The target is an acyl carrier protein from Bacillota.

Target sequence: MMSRKEIMDKIQDIFRNNFDDDTLIITESTSAQDIEDWDSFEQMRLIVAMEHEFKIKLDIRAVAALKDVGDMSRLIEKKLSIAQ

Starting nanobody, numbered sequentially along the chain: QVQLVETGGGLVQAGGSLRLSCVASGGTFTISVNGWFRQAPGKERDFVAGIIFTIGLTYYQDSVKGRFTISRDNAKNTVYLQMNSLKPEDTAVYYCKADISSRGGSGSSELVWGRGTLVTVSS

Predicted complex (target, then binder):
């Protein structure tokens, strides 16, 4: 089972790739207020990248509730535990 | 090599409706995310509506919620923007944007813009 740290490390890589910034550092409290280019279009791209990386499917209600990266990591962790 | 072409723009009176289309062509590709942006004279290009093809999740700018609907036809590589109850402030050039991927993953994605279609809403 993937650890919370491993999930966060993969999310870090997704963010760096999607925003084309290898120096970007994220934490569980990171939100759209912290990254200037993180608009609704980029939010959609992040969701697609998470589904691909973790081999999960995200539903509309769960995605609408995400406020920060911590919420993303918890949602991913939950989806991975169900797929076990 | 992938090209996006918007159609359906024009002149319409306030309260009217228009349907924009964005057709993607040019080889073999997968669209993962598609969106509409608009740019009024003297303003920055702003997000209007978007859709994630895999789960059908849609996002809308607050000012267009309830009036605009984004939809897709995967067989035609086409996304639509149905615009109802149009207002003069909706006047802008509307641009289609897509995240194009050969594998549907973040590592091989390419962002593509269309050339735009003008929408003019008169009072």
């Amino acid at each position: 089972m993937m650890s919370r740290k491993e999930i966060m490390d993969k999310i870090q890589d997704i963010f760096r790739n999607n925003f084309d910034d290898d120096t970007l550092i994220i934490t569980e409290s990171t939100s759209a207020q912290d990254i200037e280019d993180w608009d609704s279009f980029e939010q959609m791209r992040l969701i697609v990248a998470m589904e691909h990386e973790f081999k999960i499917k995200l539903d509309i209600r769960a995605v609408a509730a995400l406020k920060d990266v911590g919420d993303m990591s918890r949602l991913i962790e939950k989806k991975l535990s169900i797929a076990q | 090599q992938v090209q996006l072409v918007e159609t359906g723009g024009g002149l319409v009176q306030a309260g009217g409706s228009l349907r924009l289309s964005c057709v993607a062509s040019g080889g073999t590709f997968t669209i993962s995310v598609n969106g509409w942006f608009r740019q009024a004279p003297g303003k920055e290009r702003d997000f209007v509506a978007g859709i994630i093809f895999t789960i059908g999740l849609t996002y809308y700018q607050d000012s267009v919620k309830g009036r605009f609907t984004i939809s897709r036809d995967n067989a035609k590589n086409t996304v639509y923007l149905q615009m109802n109850s149009l207002k003069p402030e909706d006047t802008a050039v509307y641009y289609c944007k897509a995240d194009i991927s050969s594998r549907g993953g973040s590592g091989s994605s390419e962002l593509v813009w269309g050339r735009g279609t003008l929408v003019t809403v008169s009072s």

All structures and outcomes here come from computation, and no affinity was measured.

The first design combined S32G in CDR1 with T54S in CDR2. The binder's Ser32 had rested against target Val48, and its Thr54 had hydrogen-bonded to target Glu51. By the model's reckoning, the variant was a far weaker binder than the starting nanobody, which remained the reference. Neither new residue held a steady contact, and binder Phe47 and Tyr59 lost touch with target Met44 and Gln43, respectively. Trimming both side chains probably removed support, although their separate effects could not be distinguished.

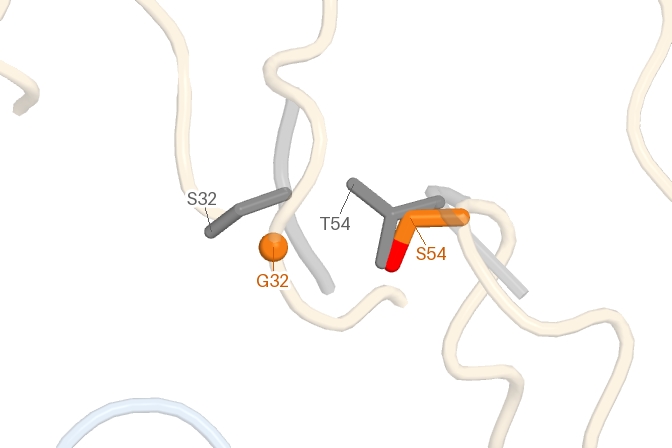
Close-up of S32G and T54S with the old binder laid onto the new pose, in the close-up colours of gray for old side chains, orange for new ones and blue for any target residues. In every panel, a dashed line is a polar contact in that particular model; the text goes by what most predictions agree on, which may be fewer bonds.

Next, I52F enlarged a CDR2 residue that lay against the target's helical Met44 and Ile47. With this substitution, predicted binding came out weaker than for the reference. The phenylalanine kept both partners and reached Val48 and Ile60, but the binder's Thr54 lost its hydrogen bond, and its Leu57 and Tyr59 each gave up some contact. The ring may have gained its reach by displacing its neighbours.

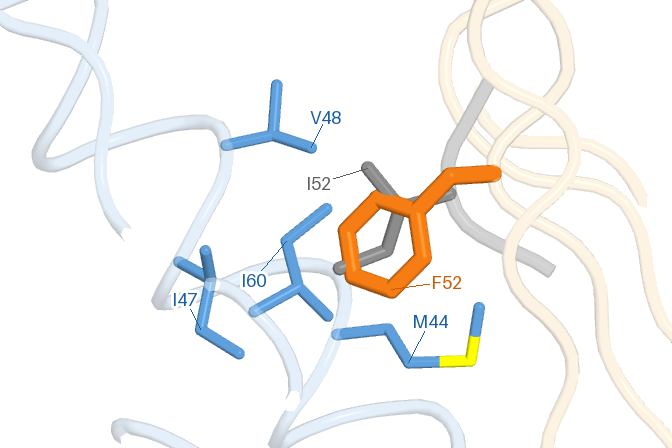
I52F with target Met44, Ile47, Val48 and Ile60.

Consider S101R, at a CDR3 serine that had no steady partner on the target. It improved predicted binding, and the design became the reference. The arginine lay against target His52, plausibly extending the interface with its long side chain. The gain came even though binder Thr54 lost its hydrogen bond to Glu51.

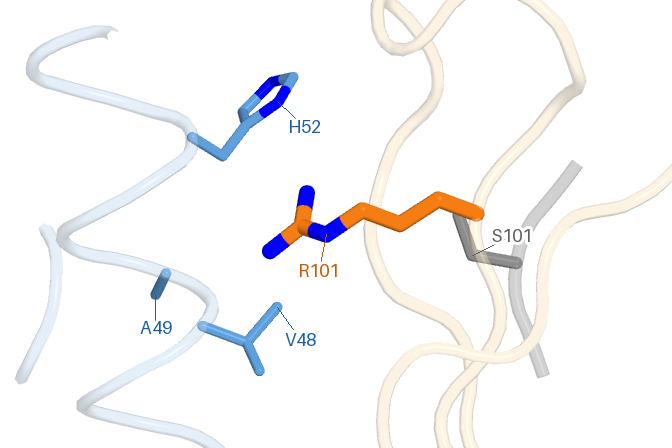
S101R with target Val48, Ala49 and His52.

D99R and G107A then changed CDR3 together. The binder's Asp99 had formed a salt bridge with target Arg45, while Gly107 only grazed target His52. By the model's reckoning, this variant bound far more weakly than the reference. It could not be placed reliably on the target, so its contacts were unknown. Repulsion between Arg99 and Arg45 was a plausible cause, but the alanine might also have disturbed the loop.

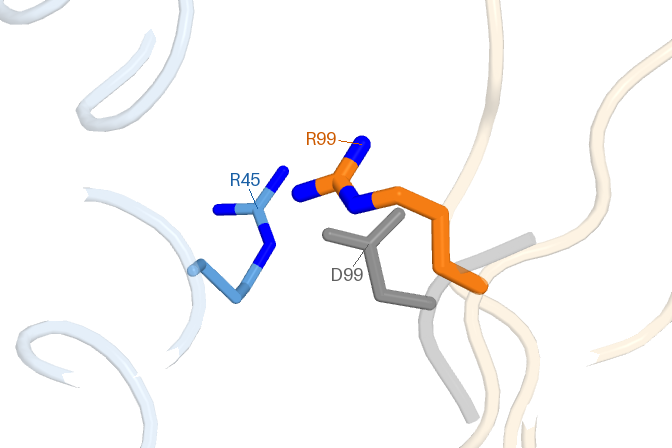
D99R near target Arg45, with the variant laid onto the earlier design's pose.

I52R put a charge where the binder's isoleucine now touched target Met44, Ile47 and Val48. Computed binding came out weaker than for the reference. The arginine formed a salt bridge with Glu51 but left Ile47, and binder Ser32, Phe47 and Tyr59 all lost contacts. Together with the phenylalanine result, this suggested that the hydrophobic patch suited a compact aliphatic residue better than a larger one.

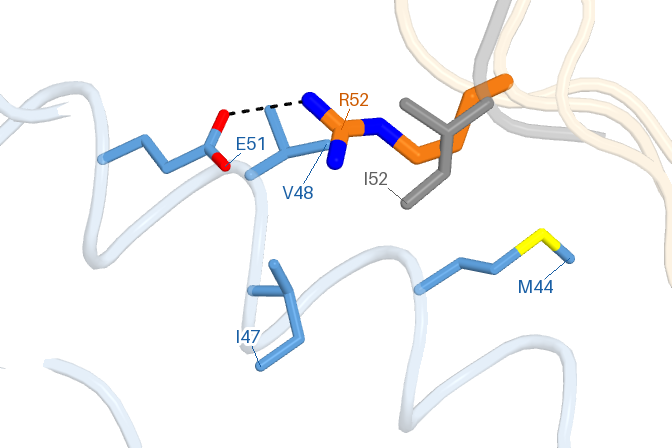
I52R with target Met44, Ile47, Val48 and Glu51.

R101P replaced the binder arginine that rested on target His52. This worsened predicted binding, so the arginine stayed. Proline found no steady partner, and binder Ile52 parted from target Val48. Besides lacking reach, proline restricts the backbone, which may have forced CDR3 into a less suitable shape.

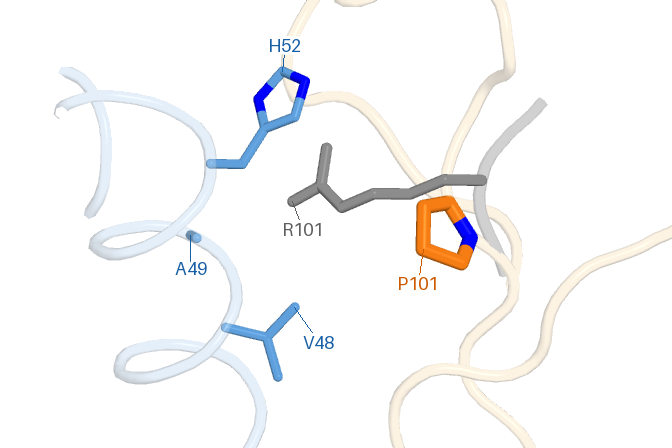
R101P with target Val48, Ala49 and His52.

The next design paired L57A in CDR2 with I100V in CDR3. The binder's Leu57 had touched target Ile60, whereas Ile100 had no steady contact. The model rated the variant a stronger binder than the reference, and both substitutions were carried forward. Ala57 only brushed Ile60 and Val63, and Val100 stayed clear of the target, but binder Ile55 gained a contact with target Leu58. A smaller residue at 57 might have let CDR2 settle closer, though neither substitution was tested alone.

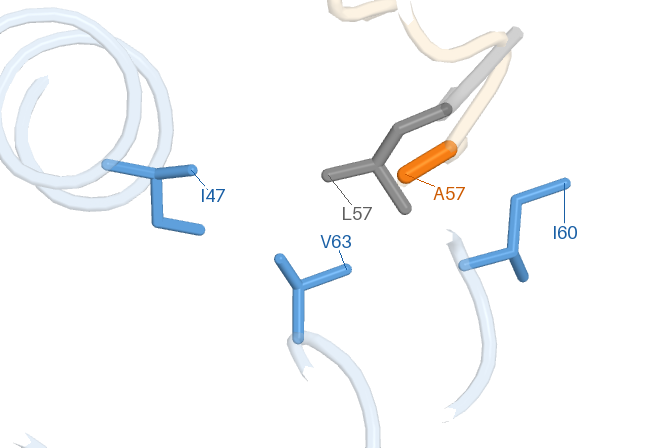
L57A with target Ile47, Ile60 and Val63.

T54R lengthened a CDR2 threonine that by then made only glancing contact with target Glu51. With it, modelled binding came out stronger, and this design became the reference. The arginine formed a salt bridge with Glu51, lay along target Lys57 and hydrogen-bonded to the backbone of Leu58. Its length and charged tip apparently let it engage both the helix and the adjoining loop, and unlike arginine at 52, it cost no contacts elsewhere.

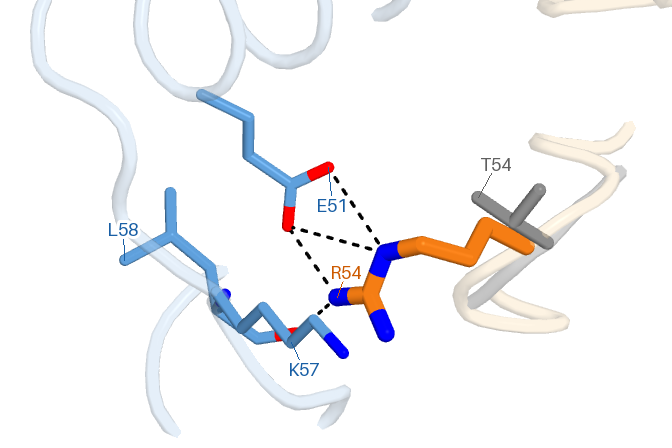
T54R with target Glu51, Lys57 and Leu58.

Consider next R101V, another replacement for the binder arginine lying against target His52. It left predicted binding about the same, and the reference kept Arg101. Valine made no steady contact, and binder Ser109 lost its hydrogen bond to target Arg45. The His52 contact therefore seemed dispensable, at least in this background. Contacts alone did not explain why valine matched arginine when serine and proline had earlier fallen short of it.

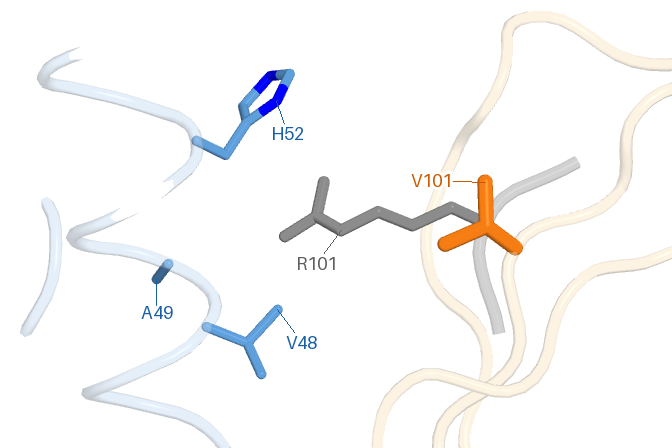
R101V with target Val48, Ala49 and His52.

Y59P and L111F were tried together. The binder's Tyr59, in CDR2, had spanned target Ser40, Gln43 and Met44, and Leu111, in CDR3, had leaned on Arg45. By the model's reckoning, the variant was a far weaker binder than the reference. Proline retained only Met44, and phenylalanine made no steady contact. Either loss could have mattered, as could the strain proline can place on a backbone.

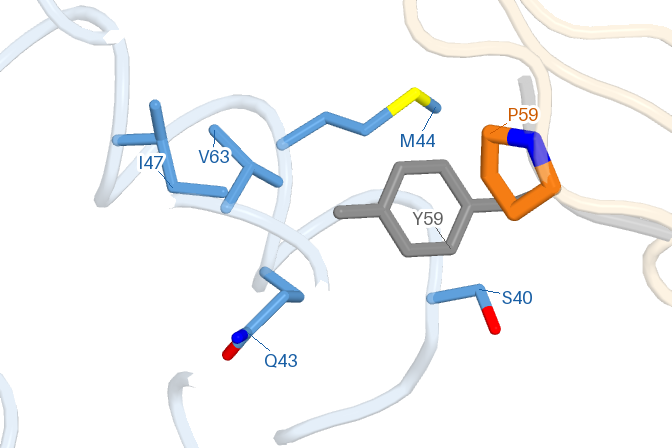
Y59P with target Ser40, Gln43, Met44, Ile47 and Val63.

D99L removed the binder's negative charge from its salt bridge with target Arg45. Predicted binding came out about equal to that of the reference, which retained Asp99. Leucine lightly touched Phe41, Arg45 and Val48, while binder Val33 and Ser109 lost their contacts with Arg45. The salt bridge was apparently not essential, perhaps because pairing charges costs them some of their surrounding water. If position 99 drove the drop seen with D99R and G107A, the arginine's charge or bulk was a likelier cause than the missing aspartate.

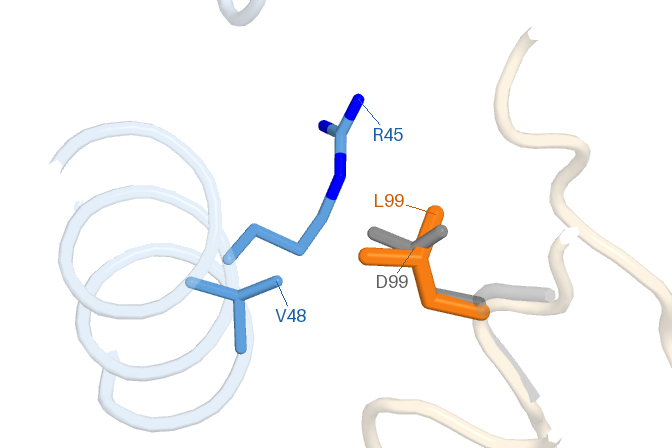
D99L with target Arg45 and Val48.

S32G then returned on its own, removing the small CDR1 side chain beside target Val48. It greatly worsened predicted binding and was not kept. Glycine hardly reached Val48, and the binder's Asp99 and Ser109 both lost contacts with Arg45. Serine may have steadied the loop as well as filling space, since glycine makes a backbone more flexible. This substitution alone might therefore have accounted for the first design's decline.

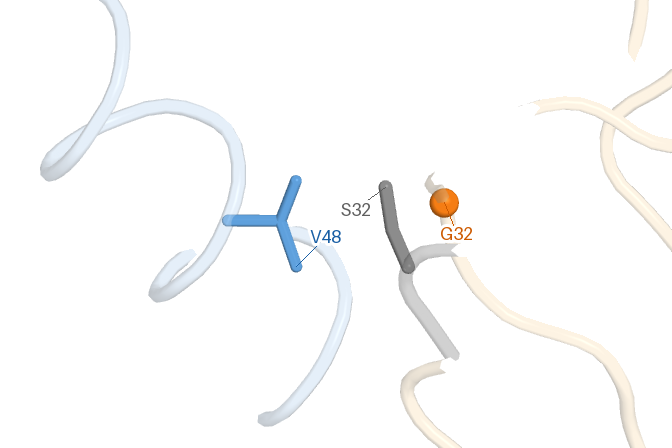
S32G with target Val48.

K97W placed a large aromatic residue at the base of CDR3, where the binder's lysine had lain against target Phe41. The model judged the variant a far weaker binder than the reference. Tryptophan touched both Phe41 and Met44, but binder Val33 lost Phe41 and Arg45, and Asp99 no longer nestled against Arg45. The rigid rings probably crowded a site that the slender, flexible lysine could share with its neighbours.

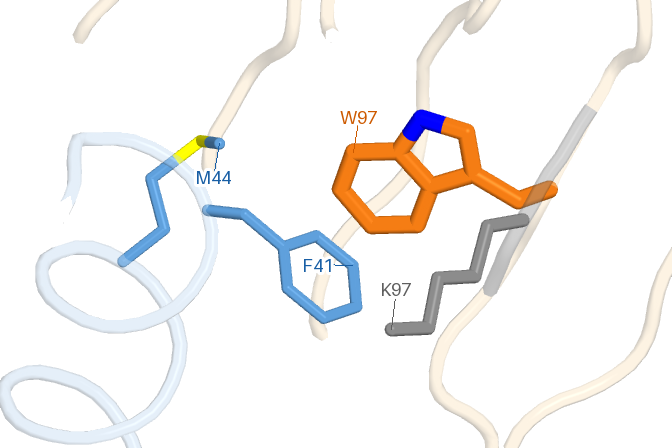
K97W with target Phe41 and Met44.

Y59L exchanged the binder tyrosine covering target Ser40, Gln43 and Met44 for an aliphatic residue. With leucine there, computed binding came out far weaker than for the reference. Leu59 kept Ser40 and Met44 but missed Gln43. Elsewhere in the binder, Ser32 left Val48, Ile52 shifted from Ile47 to Val48, and Arg54 lost its salt bridge. The broad tyrosine ring seemed to help hold the whole binder in position, consistent with the earlier design containing Y59P.

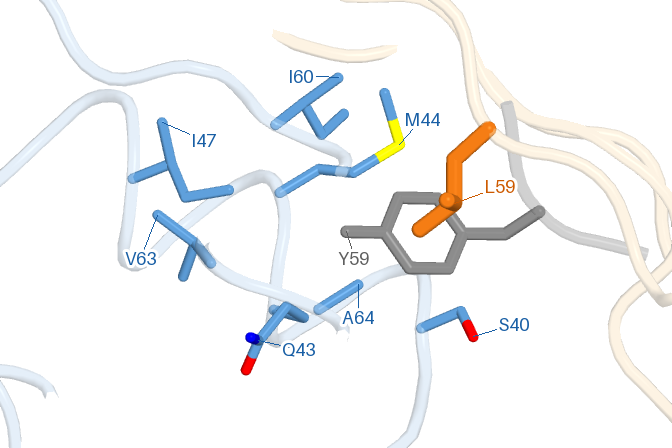
Y59L with target Ser40, Gln43, Met44 and neighbouring residues.

Consider I55V with L111V, which shortened two hydrophobic side chains. The binder's Ile55, in CDR2, had touched target Glu51, Leu58, Asp59 and Ile60, and Leu111 had rested on Arg45. The pair sharply worsened predicted binding, leaving the reference unchanged. Val111 still reached Arg45, but Val55 merely skimmed Ile60, and new contacts to Ile60 from binder Ile52, Ala57 and Tyr59 did not compensate. The lost contacts pointed toward position 55, although no variant isolated it.

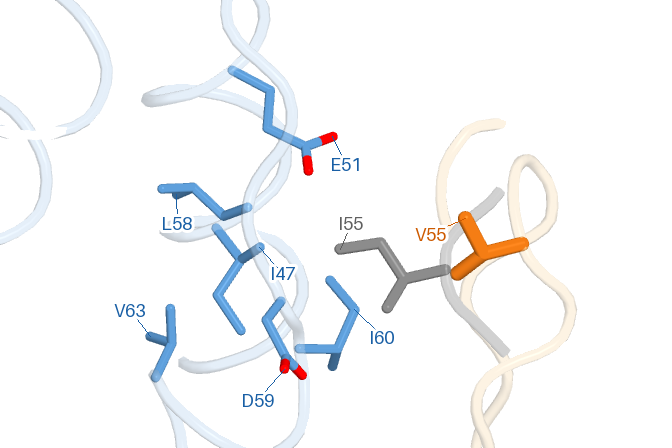
I55V with target Glu51, Leu58, Asp59, Ile60 and neighbouring residues.

V33L was combined with R101S. The binder's Val33, in CDR1, had sat against target Phe41, Met44 and Arg45, and Arg101 against His52. By the model's reckoning, the variant bound far more weakly than the reference and was set aside. Leucine kept the same partners, serine had no steady one, and binder Asp99 and Ser109 lost contacts with Arg45. Serine at 101 had already been less favorable than arginine, but crowding by leucine could have added to the drop.

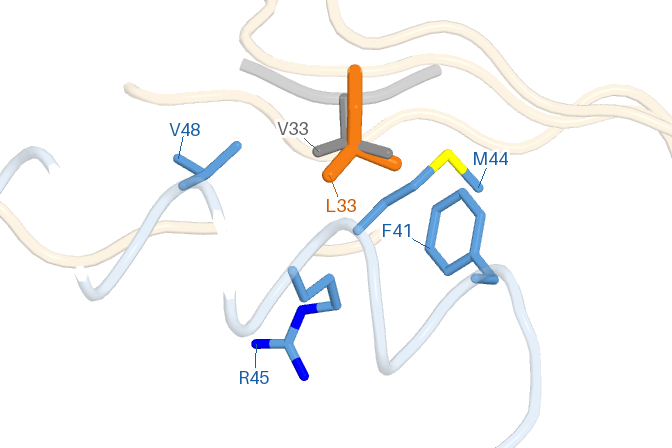
V33L with target Phe41, Met44, Arg45 and Val48.

The best design overall carried T54R, L57A, I100V and S101R. It had a confidently modelled interface and was predicted to bind far better than the starting nanobody.

Final sequence: QVQLVETGGGLVQAGGSLRLSCVASGGTFTISVNGWFRQAPGKERDFVAGIIFRIGATYYQDSVKGRFTISRDNAKNTVYLQMNSLKPEDTAVYYCKADVRSRGGSGSSELVWGRGTLVTVSS

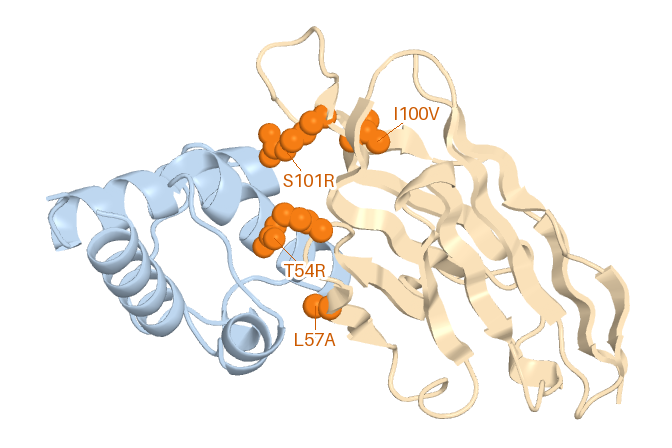
The final complex, with the target pale blue, the binder pale orange and the side chains that differ from the start as orange spheres.

For this target, the predictions favor a close fit over the hydrophobic helical face formed by Phe41, Met44, Ile47 and Val48. The binder covered it with Ser32, Val33, Ile52, Tyr59 and Lys97, together with the untested framework residues Phe37 and Phe47. The clearest preferences were for serine over glycine at 32, compact isoleucine at 52, the broad tyrosine ring at 59 and flexible lysine over tryptophan at 97. Beside that face, they favor arginine at 54, reaching target Glu51 and the backbone of Leu58. Evidence for Val33, Ile55, Ala57, Val100 and Leu111 came only from paired substitutions and was less certain.

CDR3 allowed some choice, with aspartate or leucine at 99, facing target Arg45, and arginine or valine at 101, near His52. The predictions argue against proline at 101, probably against a positive charge opposite Arg45, and against extra bulk in the centre of the interface, where new contacts repeatedly came at the expense of existing ones.